# Minibinder swaps against an ImmA/IrrE family metallo-endopeptidase

The target is an ImmA/IrrE family metallo-endopeptidase from Xanthomonadaceae.

Target sequence: MDSYRRQQIEAKAQDMLNDAGVLALPINPMEIAKHLDIQVHAKPANSSGASGWLVRQGNDFAIIYATHIESPGFQNFSVAHELGHYCLDGHPEHIFKQSEQHASRGGFGSSDPIEREADYFASCLMMPKSLCKSIINKSGDGMAAVLSLAATCNTSLTAAALRYAEIGHLPTGFYNA

Starting binder, the first reference: NKEKEFEKELKEAVPELKKLFKVYKEDRSPILRKILKEVLKYYIKESKKYDKNEKIKKLRKELKELLKEVEKEN

The two are predicted to dock like this:
Amino acid sequence: MDSYRRQQIEAKAQDMLNDAGVLALPINPMEIAKHLDIQVHAKPANSSGASGWLVRQGNDFAIIYATHIESPGFQNFSVAHELGHYCLDGHPEHIFKQSEQHASRGGFGSSDPIEREADYFASCLMMPKSLCKSIINKSGDGMAAVLSLAATCNTSLTAAALRYAEIGHLPTGFYNA
Amino acid sequence: NKEKEFEKELKEAVPELKKLFKVYKEDRSPILRKILKEVLKYYIKESKKYDKNEKIKKLRKELKELLKEVEKEN
């Protein structure tokens, strides 16, 4: 994913926040889905490795997220990941090619470029740069910034660590693969 | 109750730290390695405040095992 594509994805996340009228942390992706008329359902049992699903039926969409991992931050991130599949150019055409149901191994578990784009979208949605800079600057060191970011944004610790590195312009190759 | 709050925080953090380790192994970023080690050491240190809590002690053992794996990956 080159820097132009990352900028496009971040812009899409910002557009979604603006359209929903969301201007403050924490970002609640379930409320954003509700604003878009997308139903969100919890799945308490999971026999697959999937963290979330996006389902299309005609013009209607639903998101299902797995609850076997008892982390609200991870669950929020999983919903944000599926919102990425909903809104990013090329994703519906790709993920619904053979089925009206897409299972995601979100939370950074897949090397599939489409899944990496949805992870990046979720990171941008949950942790908007403009709202998160003050948290990072206030905390004074990397660990404190990451813990504060995860807690304040109500998102996964893994996503917070990656976002901290990106906002600080610290090299990671994770999204470039 | 601070003990209960910490126990819940630790229960949520351990799976995430294992996931961050998998992300680190893919990318080998020095900043991700540093963050991972620092957060693990922080939780291990804080967990020692509750040595009579068996759930916290079990989770601390998982953190110590993960820290060993992180240090071996260099």

Every structure and outcome here is a computed prediction, and none is a laboratory measurement.

## Ser29Asn and Leu32Trp

With Ser29Asn and Leu32Trp, predicted binding is weaker. Ser29, in the binder's loop, hydrogen-bonds to the backbone of target Pro171, while asparagine finds no stable partner. Leu32, on binder helix 2, rests against target Ala161, Leu162 and Thr172. Tryptophan keeps only Leu162 and the binder shifts, suggesting that the ring is too bulky. The reference stays.

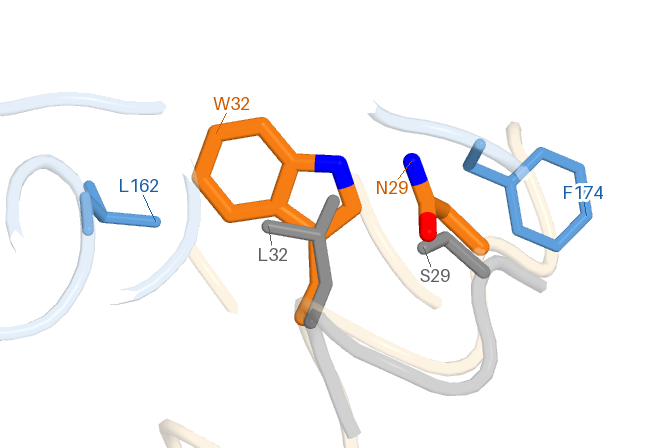
Leu32Trp and Ser29Asn near target Leu162 and Phe174, overlaid in the new pose, with old side chains gray, new ones orange and target residues blue. Here and below, any dashes link polar atoms that lie close in one sampled model; the text goes by what most predictions agree on, which may be fewer bonds.

## Leu20Gln, Glu26Ala and Asp27Val

The design carrying Leu20Gln, Glu26Ala and Asp27Val, all on helix 1, is predicted to bind more weakly and is dropped. Position 20 moves from target Thr158 and Ala161 to Leu157. Alanine cannot keep Glu26's salt bridge with target Arg116, and valine gives up Asp27's hydrogen bonds to the backbone of target Gly173 and Phe174. The binder adopts a different pose, with Val27 against target Ile69 and Phe74.

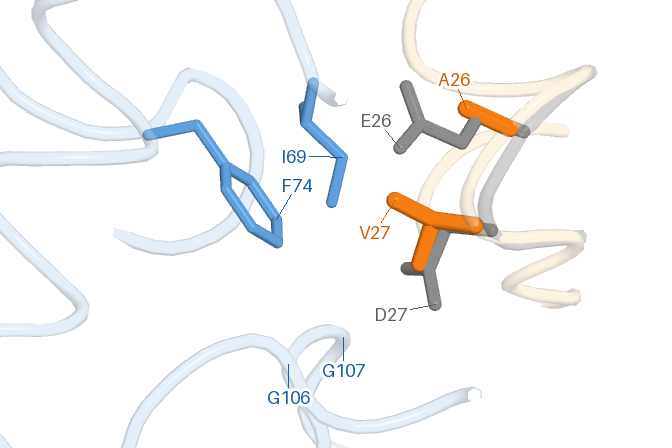
Asp27Val and Glu26Ala near target Ile69 and Phe74, overlaid in the new pose.

## Val39Glu and Tyr42Gln

Val39Glu and Tyr42Gln make predicted binding much weaker, with no reliable placement on the target. In the reference, which stands, both helix 2 residues cover target Met143, and Tyr42 also reaches Leu147. Charged and polar groups probably suit this oily patch poorly.

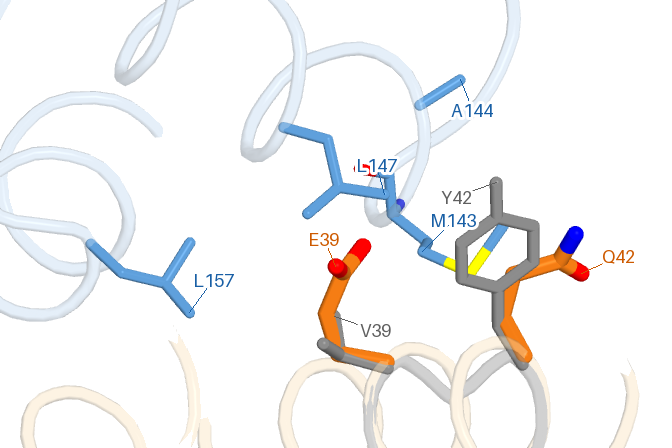
Val39Glu and Tyr42Gln beside target Met143 and Leu147, shown on the reference pose.

## Leu20Ser, Val23Ile and Asp27Ser

Combining Leu20Ser, Val23Ile and Asp27Ser gives far weaker predicted binding and an uncertain pose, so none is kept. Isoleucine is a modest enlargement of Val23, which lies against target Leu162 and Phe174. The serines shorten the side chains that meet target Ala161 and Gly173. Lost packing at binder position 20 is a plausible cause, though untested alone.

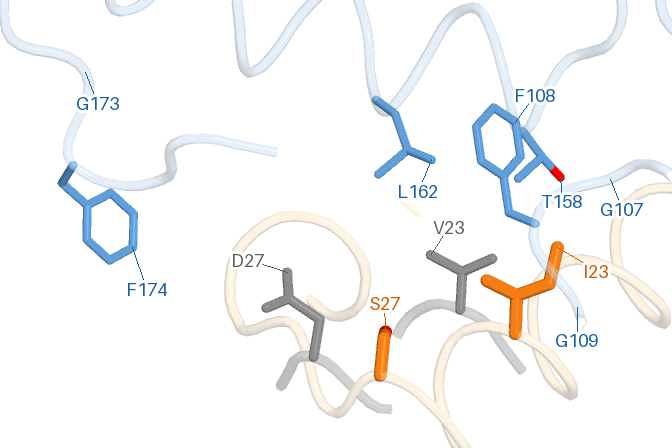
Val23Ile and Asp27Ser near target Leu162, Gly173 and Phe174.

## Glu16Met, Glu26Met and Ser29His

After Glu16Met, Glu26Met and Ser29His, the binder is predicted to bind much more weakly, and its position is unresolved. Glu16, on helix 1, normally hydrogen-bonds to target Ser156 and Thr158, which methionine's side chain is ill equipped to do. The salt bridge to target Arg116 and the serine that bonds to target Pro171 are removed too. The reference is unchanged.

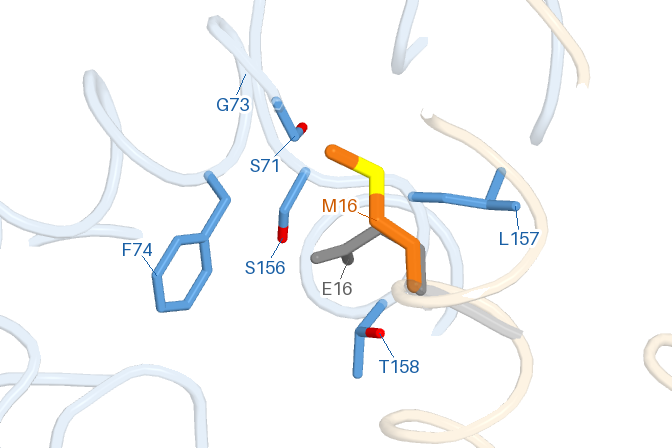
Glu16Met beside target Ser156, Leu157 and Thr158, shown on the reference pose.

## Lys19Thr and Glu38Met

Predicted binding weakens with Lys19Thr and Glu38Met, and both are discarded. Lys19 on helix 1 only grazes the target, whereas threonine sits against target Phe108 and Thr158. Met38 on helix 2 adds target Gly142 to the existing Met143 contact. Losses elsewhere may outweigh these gains: binder Glu16 and Asp27 lose hydrogen bonds to target Ser156 and Gly173, and binder Ile35 leaves target Val146.

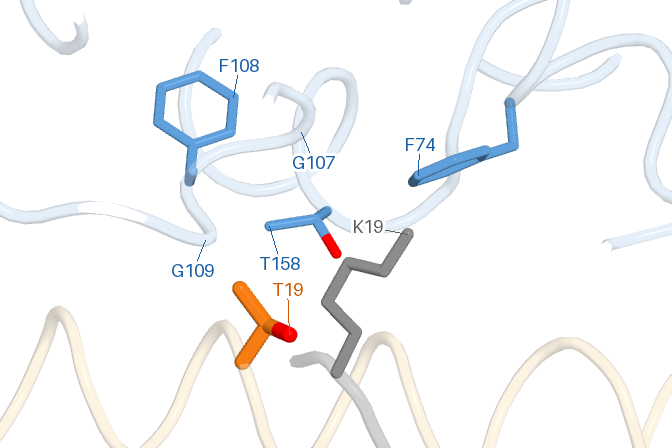
Lys19Thr near target Gly107, Phe108 and Thr158.

## Lys19Tyr, Val23Ala and Val39Gln

The design with Lys19Tyr, Val23Ala and Val39Gln is predicted to bind far more weakly and has no dependable pose. Tyrosine brings a ring close to target Gly107, alanine offers less surface to target Leu162, and glutamine puts an amide beside target Met143. Thinning the hydrophobic contact on both helices may be the problem. The reference holds.

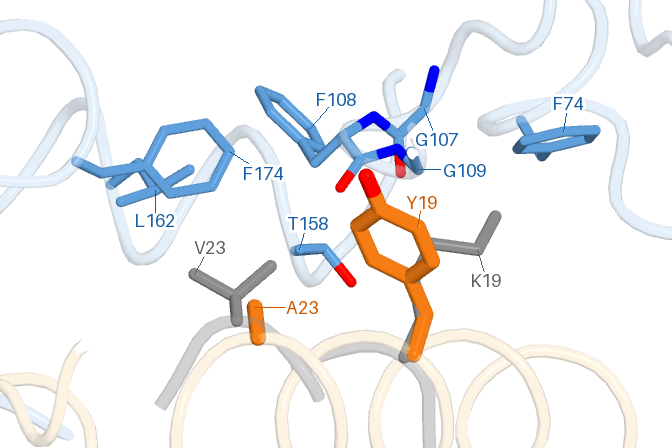
Lys19Tyr and Val23Ala near target Gly107, Leu162 and Phe174, shown on the reference pose.

## Val23Trp, Ile31Val and Tyr42Leu

Val23Trp, Ile31Val and Tyr42Leu sharply weaken predicted binding and are set aside. No clear pose emerges, although all the new side chains are hydrophobic, so shape may matter. Tryptophan could crowd target Leu162, valine shortens the helix 2 residue facing target Tyr164 and Leu170, and leucine removes the ring over target Met143 and Leu147.

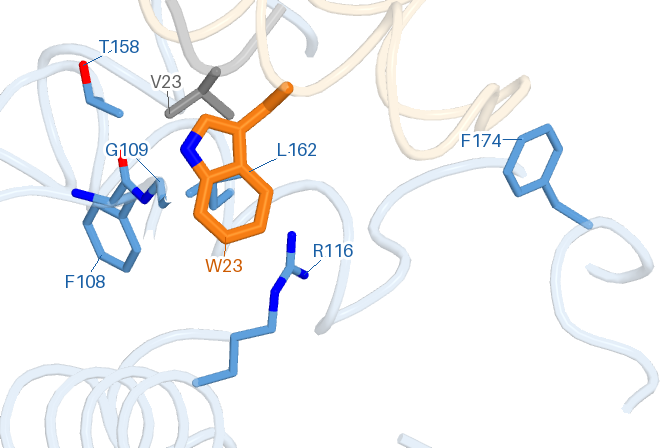
Val23Trp near target Phe108, Leu162 and Phe174.

## Lys19Ser and Leu20Trp

For Lys19Ser with Leu20Trp, predicted binding is much weaker and the placement is unreliable. Lys19 has little contact to lose, while Leu20 lies directly on target Thr158 and Ala161. Lack of room for tryptophan is a reasonable guess, but the serine may contribute. Neither swap carries forward.

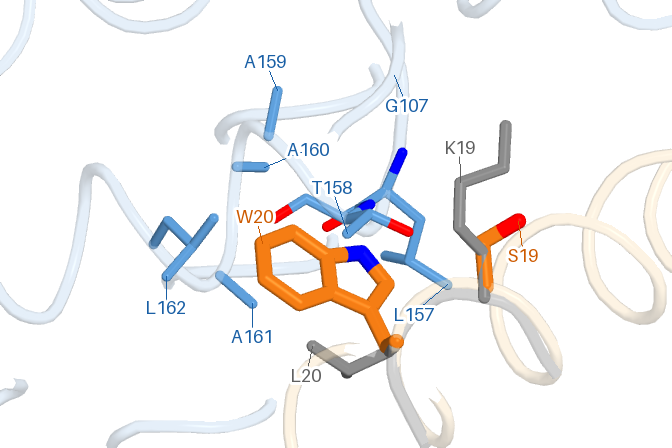
Leu20Trp and Lys19Ser near target Thr158 and Ala161, shown on the reference pose.

## Lys11Val, Tyr42Asp and Tyr43Gln

With Lys11Val, Tyr42Asp and Tyr43Gln, the design is predicted to bind far more weakly and settles into no convincing pose. Valine removes helix 1's salt bridge with target Glu70. The other swaps replace the aromatic rings over target Leu147 with polar groups, likely stripping away hydrophobic cover. The starting binder remains the reference.

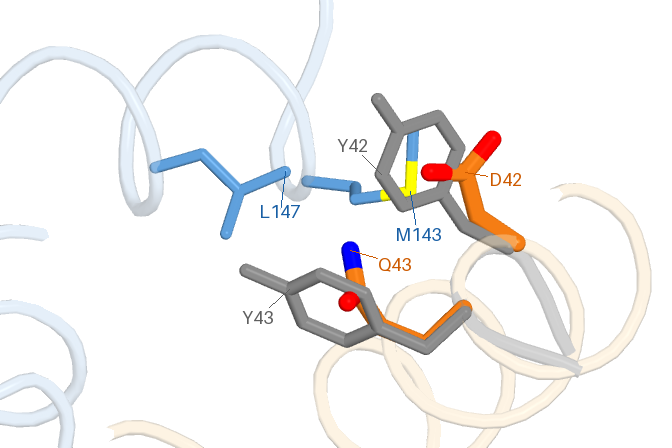
Tyr42Asp and Tyr43Gln beside target Met143 and Leu147, shown on the reference pose.

## Val23Ile and Ser29Asn

Pairing Val23Ile with Ser29Asn makes predicted binding stronger, and this design becomes the reference. Ile23 keeps target Leu162 but leaves Phe174, and Asn29 loses the bond to target Pro171 and just brushes Ala165. Binder Ile31 gains target His169, and binder Leu32 trades target Thr172 for Ala165. Better seating of helix 2 might explain the gain, though the contacts are inconclusive. Both swaps appeared in weaker designs earlier, where their companions may have been responsible.

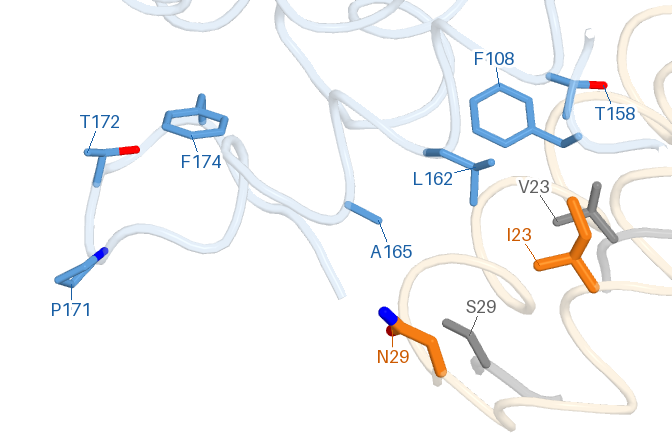
Val23Ile and Ser29Asn near target Leu162, Ala165 and Pro171.

## Asp27Thr and Ile31Glu

Asp27Thr and Ile31Glu lead to weaker predicted binding, so the reference stays. Position 27 now has no lasting target contact with either side chain. Ile31 lies against target Tyr164, Ala165 and His169, and glutamate loses Tyr164 while gaining a hydrogen bond to His169. That bond may not repay the cost of placing a charge on a largely nonpolar surface.

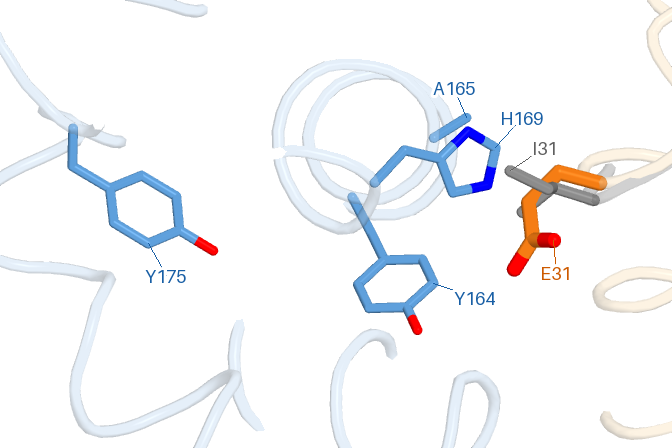
Ile31Glu near target Tyr164, Ala165 and His169.

## Ala13Gln, Ile31Glu and Lys64Glu

The design with Ala13Gln, Ile31Glu and Lys64Glu is predicted to bind more weakly and is not kept. Gln13 on helix 1 meets target Leu157 more fully than alanine does, and position 64 on helix 3 has no steady contact before or after. This time Glu31 retains target Tyr164 but loses Ala165 and His169, again suggesting that isoleucine fills the site better.

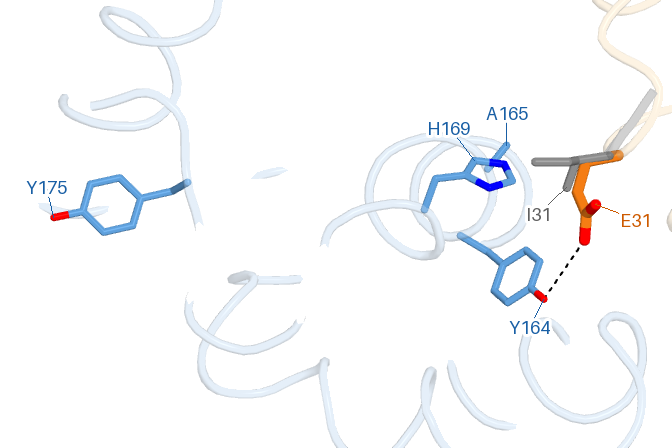
Ile31Glu beside target Tyr164, Ala165 and His169.

## Leu20Met, Glu26Gln and Tyr43Gln

Predicted binding is much weaker with Leu20Met, Glu26Gln and Tyr43Gln, leaving the reference in place. Leu20 touches target Ala161 and Leu162, whereas methionine leaves Leu162 for Leu157 and Thr158. The glutamines lose only faint contacts with target Arg116 and Leu147. Binder Glu16 also loses its bond to target Ser156, and binder Leu17 and Leu32 come off target Leu157 and Ala165, so methionine may be disturbing its neighbors.

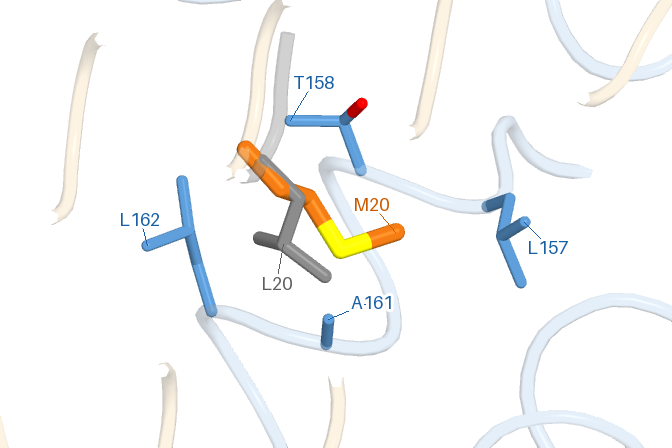
Leu20Met among target Leu157, Thr158, Ala161 and Leu162.

## Asp27Thr, Val39Leu and Lys64Glu

With Asp27Thr, Val39Leu and Lys64Glu, the binder is predicted to bind more tightly, and all three enter the reference. Positions 27 and 64 still make no steady target contact. Val39 reaches only target Met143, while the longer leucine also meets Leu147 and Leu157. Binder Glu16 gains a hydrogen bond to the backbone of target Leu157, and binder Ile35 picks up target Gly142. Fuller hydrophobic packing by Leu39 is the likeliest explanation, although that swap is not isolated.

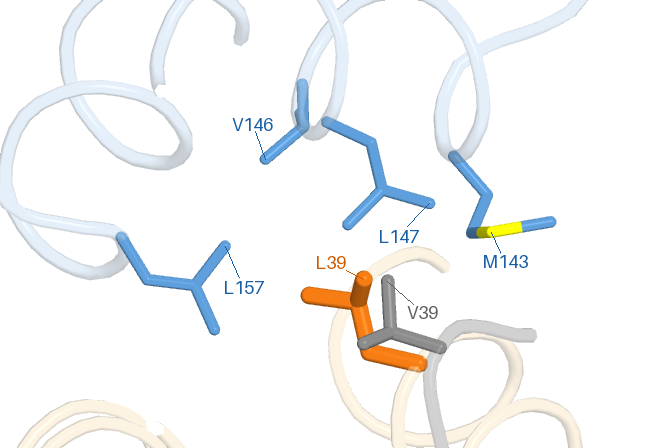
Val39Leu among target Met143, Val146, Leu147 and Leu157.

## Glu16Val, Leu20Tyr and Leu32Asp

Glu16Val, Leu20Tyr and Leu32Asp give far weaker predicted binding in a different pose, and are rejected. Val16 abandons the hydrogen bonds around target Ser156 and Thr158 and lands on Leu147. Tyr20 moves from target Ala161 to the area around Ala150 and Leu157. Asp32 leaves target Leu162 and Ala165 to hydrogen-bond with Thr158. These new contacts apparently cannot replace the original anchors.

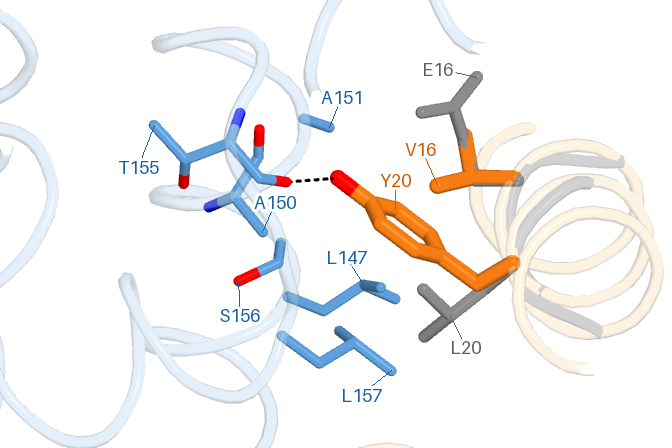
Leu20Tyr and Glu16Val near target Leu147, Ala150 and Leu157, overlaid in the new pose.

## The final design

The best design carries Val23Ile, Asp27Thr, Ser29Asn, Val39Leu and Lys64Glu. It is predicted to bind much more tightly than the starting binder, with a confidently modelled interface.

Final sequence: NKEKEFEKELKEAVPELKKLFKIYKETRNPILRKILKELLKYYIKESKKYDKNEKIKKLRKELEELLKEVEKEN

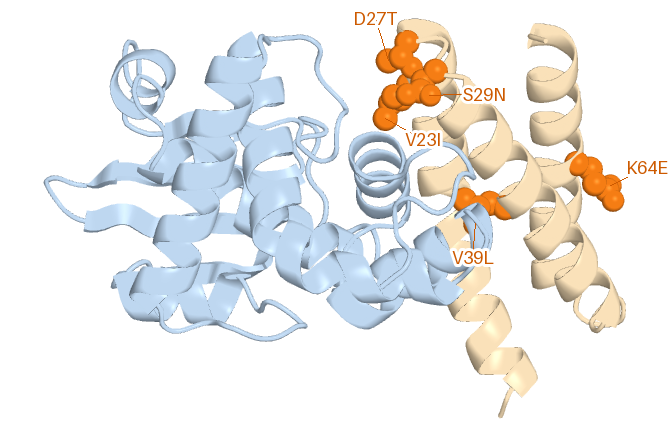
The final complex, with the target pale blue, the binder pale orange and side chains that differ from the start as orange spheres.

## What the predictions favor

The predictions favor a polar anchor beside a close-fitting hydrophobic face, though every preference is inferred from combined swaps. On binder helix 1, Glu16 hydrogen-bonds to target Ser156, Thr158 and the Leu157 backbone, and Lys19 bonds to the backbone of target Gly107. Binder Leu17, Leu20 and Ile23 supply medium-sized aliphatic side chains for target Leu157, Ala161, Phe108 and Leu162.

On helix 2, binder Ile31, Leu32 and Ile35 cover the target's Leu162, Tyr164, Ala165 and Val146. Binder Leu39 and Tyr42 are the favored fit for the patch at target Met143 and Leu147. The starting hydrogen bonds from binder positions 27 and 29 appear dispensable. Binder Glu38 remains near the like-charged target Asp141, but its one replacement, methionine, comes in a design with weaker predicted binding.

The predictions argue against nonpolar replacements for binder Glu16, tryptophan at 20, 23 or 32, and charged or polar replacements at 20, 31, 32, 39 or 42. Even staying hydrophobic is not enough, since every design that replaces Leu20 or Tyr42 is predicted to bind more weakly.